Researcher: The target is a YcfA family protein from the Patescibacteria group, possibly just one domain of it. Its sequence is: MPKLTQLKPREIEKILSNNGFVVNVSKSSHKQYFNPKTKAHTTVSFHSKAIPVGTLRSIIRQSQLNSDLFRR

The binder is an antibody Fv, numbered sequentially along each chain, and starts as: VH: EVQLVESGAEVKKPGSSVKVSCKASGGTLENYVFSWVRQAPGQGLEWMGGIVPLFNYINYAQKFQGRVTITADRSTSTVYMELSGLRSEDTAVYYCARERLSTGGELDGLWGRGTLVTVSS VL: QSVLTQPPSASGTPGQRVTISCSGSSSNIGNNYVYWYQQLPGTAPKLLIYRNNNRPSGVPDRFSGSKSGTSASLAISGLRSEDEADYYCATYDDSSDGDVFGGGTKLTVL

A model of the two together, with the target as the first chain:
């Protein structure tokens, strides 16, 4: 298995949307995501070009998705 | 302390509509799923639908599609359920319940005390 | 009739372990988290177990949940008279795009 590495906000968004998450399209640079099946809720910042691994681990945990989905 | 305060009991005629309110007293609607669940006398729990106000996301149980409308008013922290075309089999206690959107932590569930709606001729 | 099947009743004596089953399908229990609710006589339901096997604060550890395949189980060890209640399983059902409750199990403590 490849190591977990930093990802771009758009890469994370695609993984979330492909796995059942819907987005709140507010004006904030912090987009919120919700899964209607699991009620999982997570937030992704679009301020920076990349999300560091530590923050990515938090997003994965909050999403309740398998971390393998976020490996390159 | 947040409480879900439901509107009072109602007696309705067949064919009419009822609108039950659920106020999140001491709290907001943000970051919560609100569900409406009913229970006919001596029967089990039946999910009617839910709303996630932060996402403008609403879904209804297929059985109630076309008869139920769930709305939220963020300025008063109140969720509503309106059921139309009432029949005697709609006599039930109508509960609102809320569940925090999960970020992986502990989940609590909060329920209103229920609203009795009696449909009689 | 619910798509989630529970026995209509269960019983035990104080101190015993009792289990309550909830049978579904791949489109609900098989794919989705299971929740359990306790309803004491004359009261609103209360969340007992979330996401298959987790307890909210205030729920004693003698309540436990499990899931295998398309079935879930609630176990109550050290049964007490105050556990006499109706118990409901619930889950998301993919085929109806919404939540469903089991038919409920009335637990009697003898």
């Amino acid at each position: 298995m490849p190591k977990l590495t930093q990802l771009k906000p758009r890469e994370i968004e695609k993984i979330l949307s492909n796995n059942g998450f819907v987005v709140n399209v507010s004006k904030s640079s912090h987009k919120q995501y919700f899964n209607p099946k699991t009620k999982a809720h997570t937030t992704v910042s679009f301020h920076s070009k990349a999300i560091p691994v530590g923050t990515l681990r938090s997003i994965i945990r909050q999403s309740q998705l398998n971390s393998d989905l976020f490996r390159r | 302390e947040v409480q879900l305060v439901e509107s009072g009991a109602e007696v309705k005629k067949p064919g009419s509509s009822v609108k039950v309110s659920c106020k999140a007293s001491g709290g907001t609607l943000e970051n919560y799923v609100f569900s409406w669940v009913r229970q006919a006398p001596g029967q089990g729990l039946e999910w009617m639908g839910g709303i996630v106000p932060l996402f403008n996301y609403i879904n209804y149980a297929q059985k109630f599609q076309g008869r139920v409308t769930i709305t939220a008013d963020r300025s008063t922290s109140t969720v509503y359920m309106e059921l139309s075309g009432l029949r005697s089999e709609d006599t039930a206690v109508y509960y609102c319940a809320r569940e925090r959107l999960s970020t992986g932590g502990e989940l609590d569930g909060l329920w209103g005390r229920g609203t009795l709606v009696t449909v009689s001729s | 009739q619910s798509v989630l099947t529970q026995p209509p009743s269960a019983s035990g004596t104080p101190g015993q372990r009792v289990t309550i089953s909830c049978s579904g399908s791949s489109s609900n229990i098989g794919n989705n988290y299971v929740y359990w609710y306790q309803q004491l006589p004359g009261t609103a339901p209360k969340l007992l177990i979330y996401r298959n096997n987790n307890r909210p604060s205030g729920v004693p550890d003698r309540f436990s949940g499990s899931k295998s395949g398309t079935s879930a189980s609630l176990a109550i060890s050290g049964l007490r008279s105050e556990d006499e209640a109706d118990y409901y399983c619930a889950t998301y059902d993919d085929s109806s795009d919404g939540d469903v409750f089991g038919g409920g199990t009335k637990l009697t403590v003898l």

Where does it sit?

Modeller: On the target's strands around Phe34 and His41, the adjoining loops with Asn24 and Lys37, and a patch near Gln62 and Gln64. Residues labelled VH or VL are the binder's, and the rest are the target's. Every structure and outcome here is computed, with nothing measured in a lab. Each variant is built on the best design so far, the incumbent, and compared with it.

Researcher: Should I expect VH tyrosine 57 to leucine, in CDR-H2, to leave binding intact or change it?

Modeller: Change it, much for the worse, in the predictions. Like the tyrosine, the leucine lies against the target's Phe34 and Pro36, while VH Val33 shifts from Lys39 to Phe34. A flat aromatic ring probably fits those two rings better than a branched chain does.

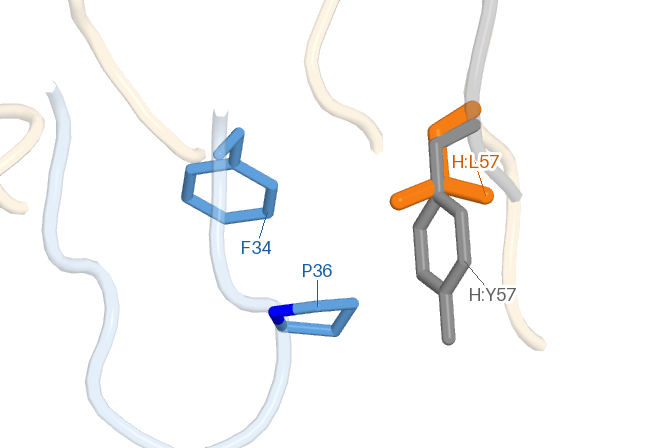
VH tyrosine 57 to leucine beside Phe34 and Pro36, with the old side chain gray, the new one orange and target residues blue. Here and below, any dashes link polar atoms that lie close in one sampled model; only those that persist from model to model count as bonds in the text.

Researcher: Comment on whether VH glycine 105 to proline, with VH glycine 109 to alanine, favours or disfavours binding.

Modeller: The pair favours predicted binding, and this variant becomes the incumbent. Neither CDR-H3 position holds a lasting contact with the target, before or after. Replacing flexible glycines may steady the loop, but neither edit can be credited separately.

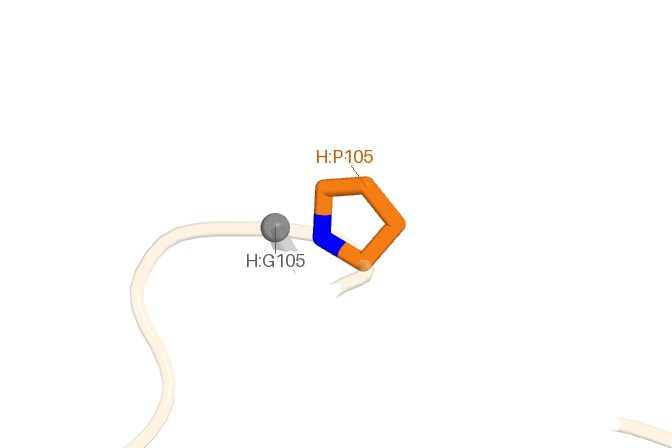
VH glycine 105 to proline, with no target residue near enough to draw.

Researcher: Does VH tyrosine 57 to glutamate do anything to binding?

Modeller: Yes, it is predicted to weaken it greatly. The tyrosine rests on Phe34 and Pro36, whereas the glutamate variant cannot be placed reliably on the target. A charged carboxylate is presumably a poor partner for that nonpolar patch.

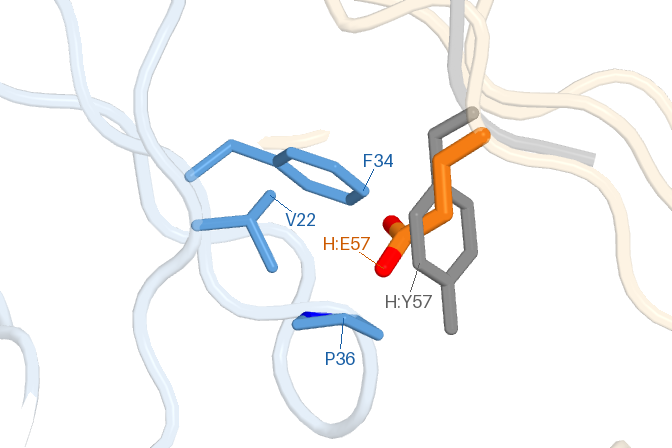
VH tyrosine 57 to glutamate, overlaid on the earlier design's pose, near the target's Val22, Phe34 and Pro36.

Researcher: Is VH aspartate 108 to serine, with VL aspartate 94 to asparagine, an upgrade?

Modeller: No, a predicted downgrade. VH position 108 stays clear of the target either way. In CDR-L3, VL Asp94 forms a salt bridge with Lys37, which the neutral asparagine only grazes. VH Leu101 also leaves Lys39, and VH Ser102 loses its hydrogen bond to Gln64. The missing charge pair is a plausible cause, though the edits come together.

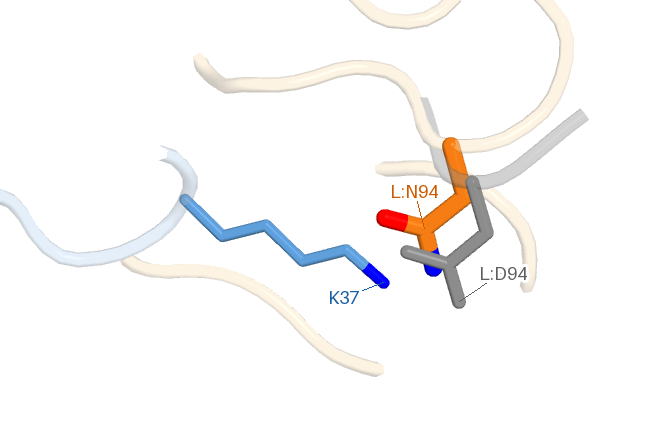
VL aspartate 94 to asparagine beside the target's Lys37.

Researcher: Is VH tyrosine 57 to phenylalanine likely to hurt the interaction?

Modeller: Yes, it is expected to hurt, though less than leucine or glutamate. The ring still meets Phe34 and Pro36, so the contacts don't explain the loss. Taken together, the substitutions suggest that the aromatic ring matters most and that the hydroxyl adds something.

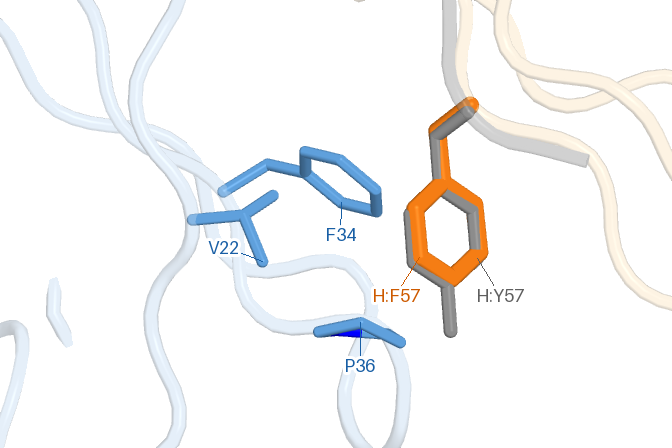
VH tyrosine 57 to phenylalanine near the target's Val22, Phe34 and Pro36.

Researcher: Should I expect VH threonine 103 to tyrosine, in CDR-H3, to change binding?

Modeller: Yes, modelled binding gets far worse. The threonine nestles against His41 and Gln62. The tyrosine keeps His41 and hydrogen-bonds to Thr43, but gives up Gln62. Next door, VH Ser102 loses its bond to Gln64, and VH Leu101 loses Lys39. The bulky ring seems to unseat its neighbours, costing more than its new bond returns.

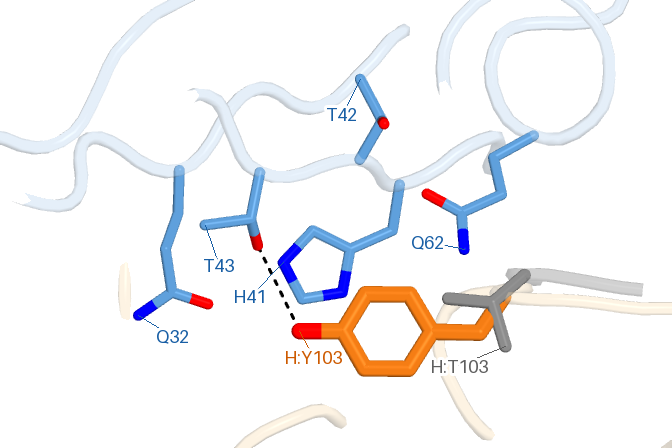
VH threonine 103 to tyrosine among the target's His41, Thr43 and Gln62.

Researcher: Does VH phenylalanine 55 to tyrosine, in CDR-H2, favour or disfavour binding?

Modeller: It disfavours computed binding. The phenylalanine lies across Val23, Asn24, Gln32, Tyr33, Phe34 and His41. The tyrosine covers much the same surface, reaches Val22, and hydrogen-bonds to His41 and the backbone of Tyr33. However, the bond from the VH Leu54 backbone to Asn24 goes, as does that from VH Ser102 to Gln64. Accommodating the hydroxyl may shift the binder, and burying a polar group also costs it its water.

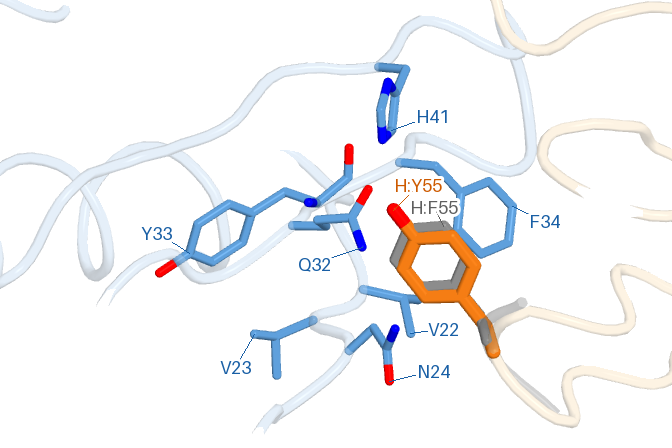
VH phenylalanine 55 to tyrosine, surrounded by the target's Val22, Val23, Asn24, Gln32, Tyr33, Phe34 and His41.

Researcher: Does VH phenylalanine 55 to valine do anything to binding?

Modeller: Yes, it weakens predicted binding sharply. Valine keeps Asn24, Gln32 and Phe34 but no longer reaches Val23, Tyr33 or His41. Other residues find new contacts, such as VH Leu54 with His41, yet VH Ser102 loses its backbone bond to His41 and VH Leu101 leaves Lys39. This hollow appears to need a full ring, preferably without a hydroxyl.

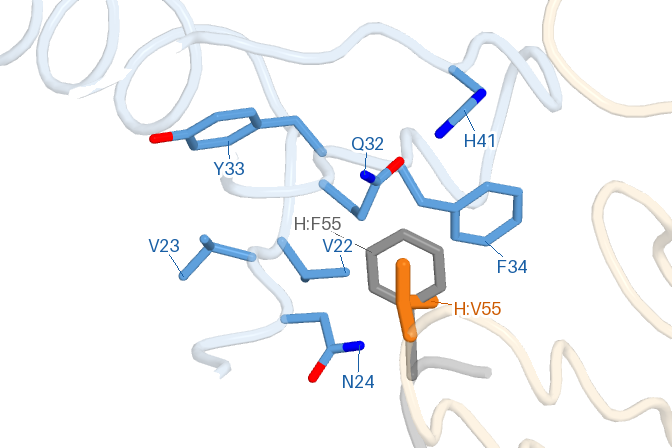
VH phenylalanine 55 to valine near the target's Val23, Asn24, Gln32, Tyr33, Phe34 and His41.

Researcher: Is VH asparagine 31 to glycine, in CDR-H1, an upgrade?

Modeller: No, it is modelled as a downgrade. The asparagine only brushes Gln32 and His41, but glycine loses even that, and the VH Ser102 bond to Gln64 disappears. A light polar contact may be worth keeping, or glycine may loosen the loop.

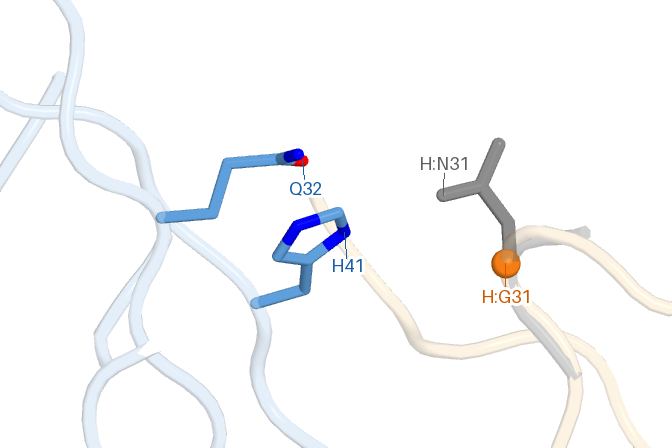
VH asparagine 31 to glycine near the target's Gln32 and His41.

Researcher: Is VH valine 52 to phenylalanine, in CDR-H2, likely to hurt?

Modeller: Yes, and badly, by prediction. Valine sits against Phe34, and the larger ring extends to His41 too. VH Val33 gains Phe34 and VH Leu54 gains Gln32, but VH Ser102 loses its backbone hydrogen bonds to Lys39 and His41, and VH Thr103 comes off His41. The extra bulk probably wedges CDR-H3 away from the target's strand.

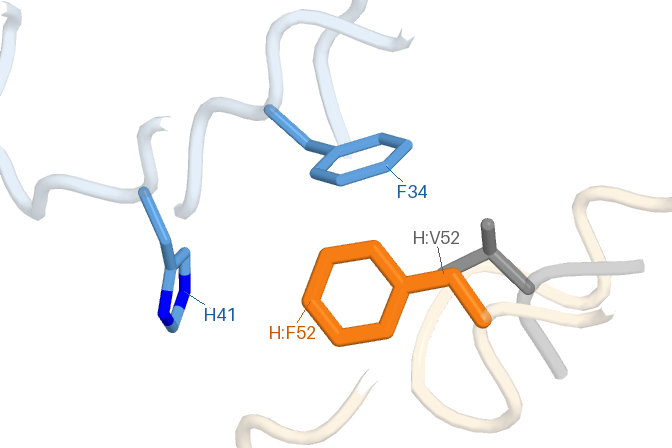
VH valine 52 to phenylalanine beside the target's Phe34 and His41.

Researcher: Should I expect VH serine 102 to asparagine to leave binding intact?

Modeller: No, predicted binding changes for the worse. The backbone bonds to Lys39 and His41 survive, but the serine's bond to Gln64 is not replaced, and VH Leu101 slips off Lys39. With the main chain held so close to the target, a longer side chain may fit awkwardly.

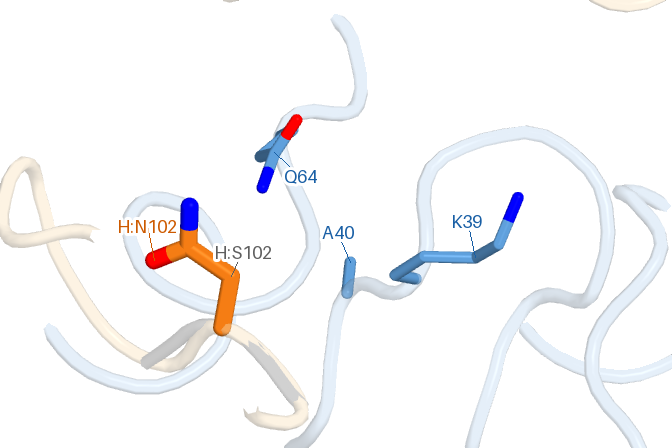
VH serine 102 to asparagine near the target's Lys39, Ala40 and Gln64.

Researcher: Comment on VH asparagine 31 to tyrosine together with VL arginine 51 to histidine.

Modeller: The combination disfavours modelled binding. The tyrosine settles against His41, where the asparagine only skims it and Gln32. In CDR-L2, the arginine just reaches Gln64, and the histidine makes similarly faint contact with Gln64 and Thr38. These contacts offer no clear explanation, and either edit could be responsible.

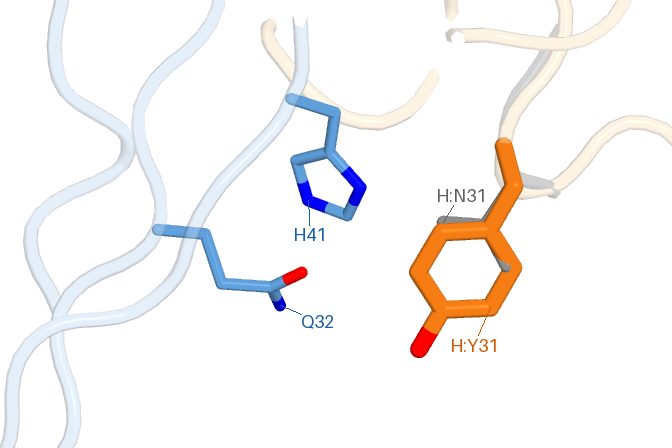
VH asparagine 31 to tyrosine near the target's Gln32 and His41.

Researcher: Does VH leucine 107 to isoleucine do anything to binding?

Modeller: Yes, it strengthens predicted binding, and the edit joins the incumbent. Neither side chain engages the target consistently, so contacts don't account for the gain. Isoleucine branches closer to the backbone, which might help hold CDR-H3 in a useful shape.

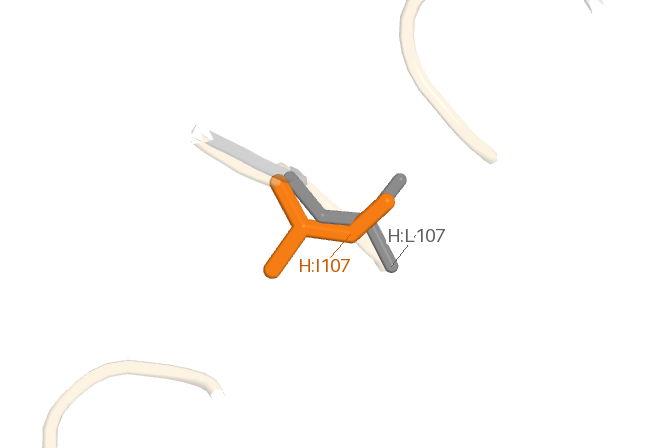
VH leucine 107 to isoleucine, with no target residue within drawing range.

Researcher: Is VH serine 102 to proline an upgrade?

Modeller: No, a large predicted downgrade. The proline leans on Lys39, but the backbone bonds to Lys39 and His41 and the bond to Gln64 all vanish. Proline has no backbone NH to donate and restricts the main chain, which likely breaks the pairing with the target's strand. VH Tyr57 also loses Phe34, VH Leu101 loses Lys39, and VH Thr103 loses His41. Gains elsewhere, including a salt bridge from VL Asp99 to Lys39, don't compensate.

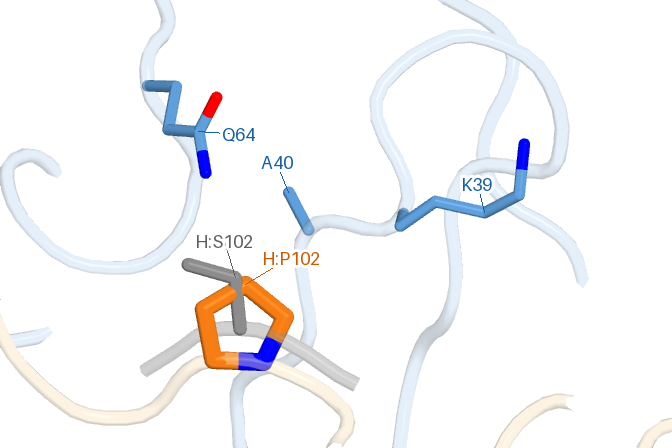
VH serine 102 to proline near the target's Lys39, Ala40 and Gln64.

Researcher: Is VH leucine 54 to asparagine, in CDR-H2, likely to hurt the interaction?

Modeller: No, it is predicted to help, making this the incumbent. The leucine's backbone hydrogen-bonds to Asn24, while the asparagine has only glancing contact with Asn24 and Gln32. VH Phe55 loses His41 and VH Ser102 loses Gln64, but VH Asn31 now hydrogen-bonds to Gln32 and rests against His41. A polar residue may suit this polar rim and let CDR-H1 settle closer. Evidently the serine's bond to Gln64 can be traded away.

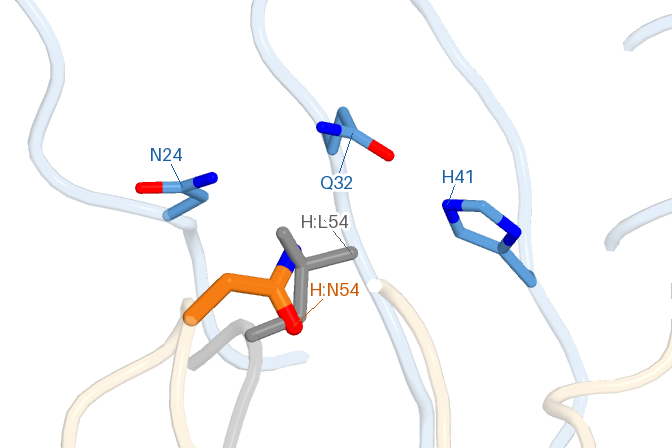
VH leucine 54 to asparagine near the target's Asn24, Gln32 and His41.

Researcher: Should I expect VH asparagine 54 to leucine, with VL aspartate 94 to threonine, to change binding?

Modeller: Yes, for the worse, as computed. The leucine restores its backbone bond to Asn24, along with the VH Phe55 contact with His41 and the VH Ser102 bond to Gln64, while VH Asn31 loses its hold on Gln32 and His41. VL Tyr92 picks up Pro36, but the threonine scarcely meets Lys37, so the salt bridge is gone. Undoing a helpful edit and removing that charge may both contribute.

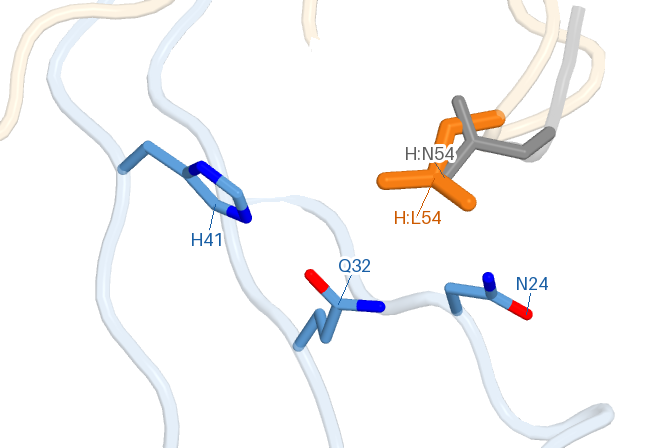
VH asparagine 54 to leucine near the target's Asn24, Gln32 and His41.

Researcher: Which design is best overall?

Modeller: The one combining VH leucine 54 to asparagine, glycine 105 to proline, leucine 107 to isoleucine and glycine 109 to alanine, with VL unchanged. It is predicted to bind far better than the start, with a confidently modelled interface. Its sequence is: VH: EVQLVESGAEVKKPGSSVKVSCKASGGTLENYVFSWVRQAPGQGLEWMGGIVPNFNYINYAQKFQGRVTITADRSTSTVYMELSGLRSEDTAVYYCARERLSTGPEIDALWGRGTLVTVSS VL: QSVLTQPPSASGTPGQRVTISCSGSSSNIGNNYVYWYQQLPGTAPKLLIYRNNNRPSGVPDRFSGSKSGTSASLAISGLRSEDEADYYCATYDDSSDGDVFGGGTKLTVL

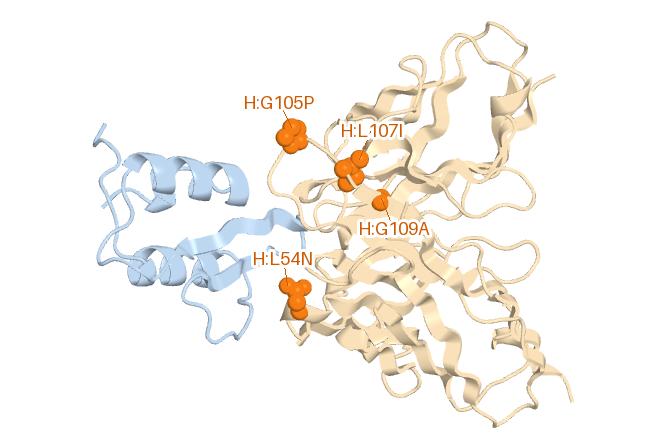
The whole final complex, with the target pale blue, the binder pale orange and side chains that differ from the start as orange spheres.

Researcher: What does this target want from a binder?

Modeller: The predictions favour a close-fitting nonpolar core around the target's Phe34: phenylalanine at VH 55, tyrosine at VH 57 reaching Pro36, and a compact valine at VH 52, with VH Leu101 alongside. They favour serine at VH 102, its backbone paired with Lys39 and His41, and a small threonine at VH 103.

At the rim, they favour asparagine at VH 31, facing Gln32, and at VH 54. Aspartate at VL 94 opposite Lys37 looks worth keeping, although it never changes alone. Behind the interface, isoleucine at VH 107 and the pairing of VH Pro105 with VH Ala109 are favoured, possibly for shaping the loop.

They argue against losing the ring at VH 55 or 57, placing an acid at VH 57, adding bulk at VH 52 or 103, and putting proline at VH 102. New contacts tend not to pay when they disturb CDR-H3's hold on the target's strand.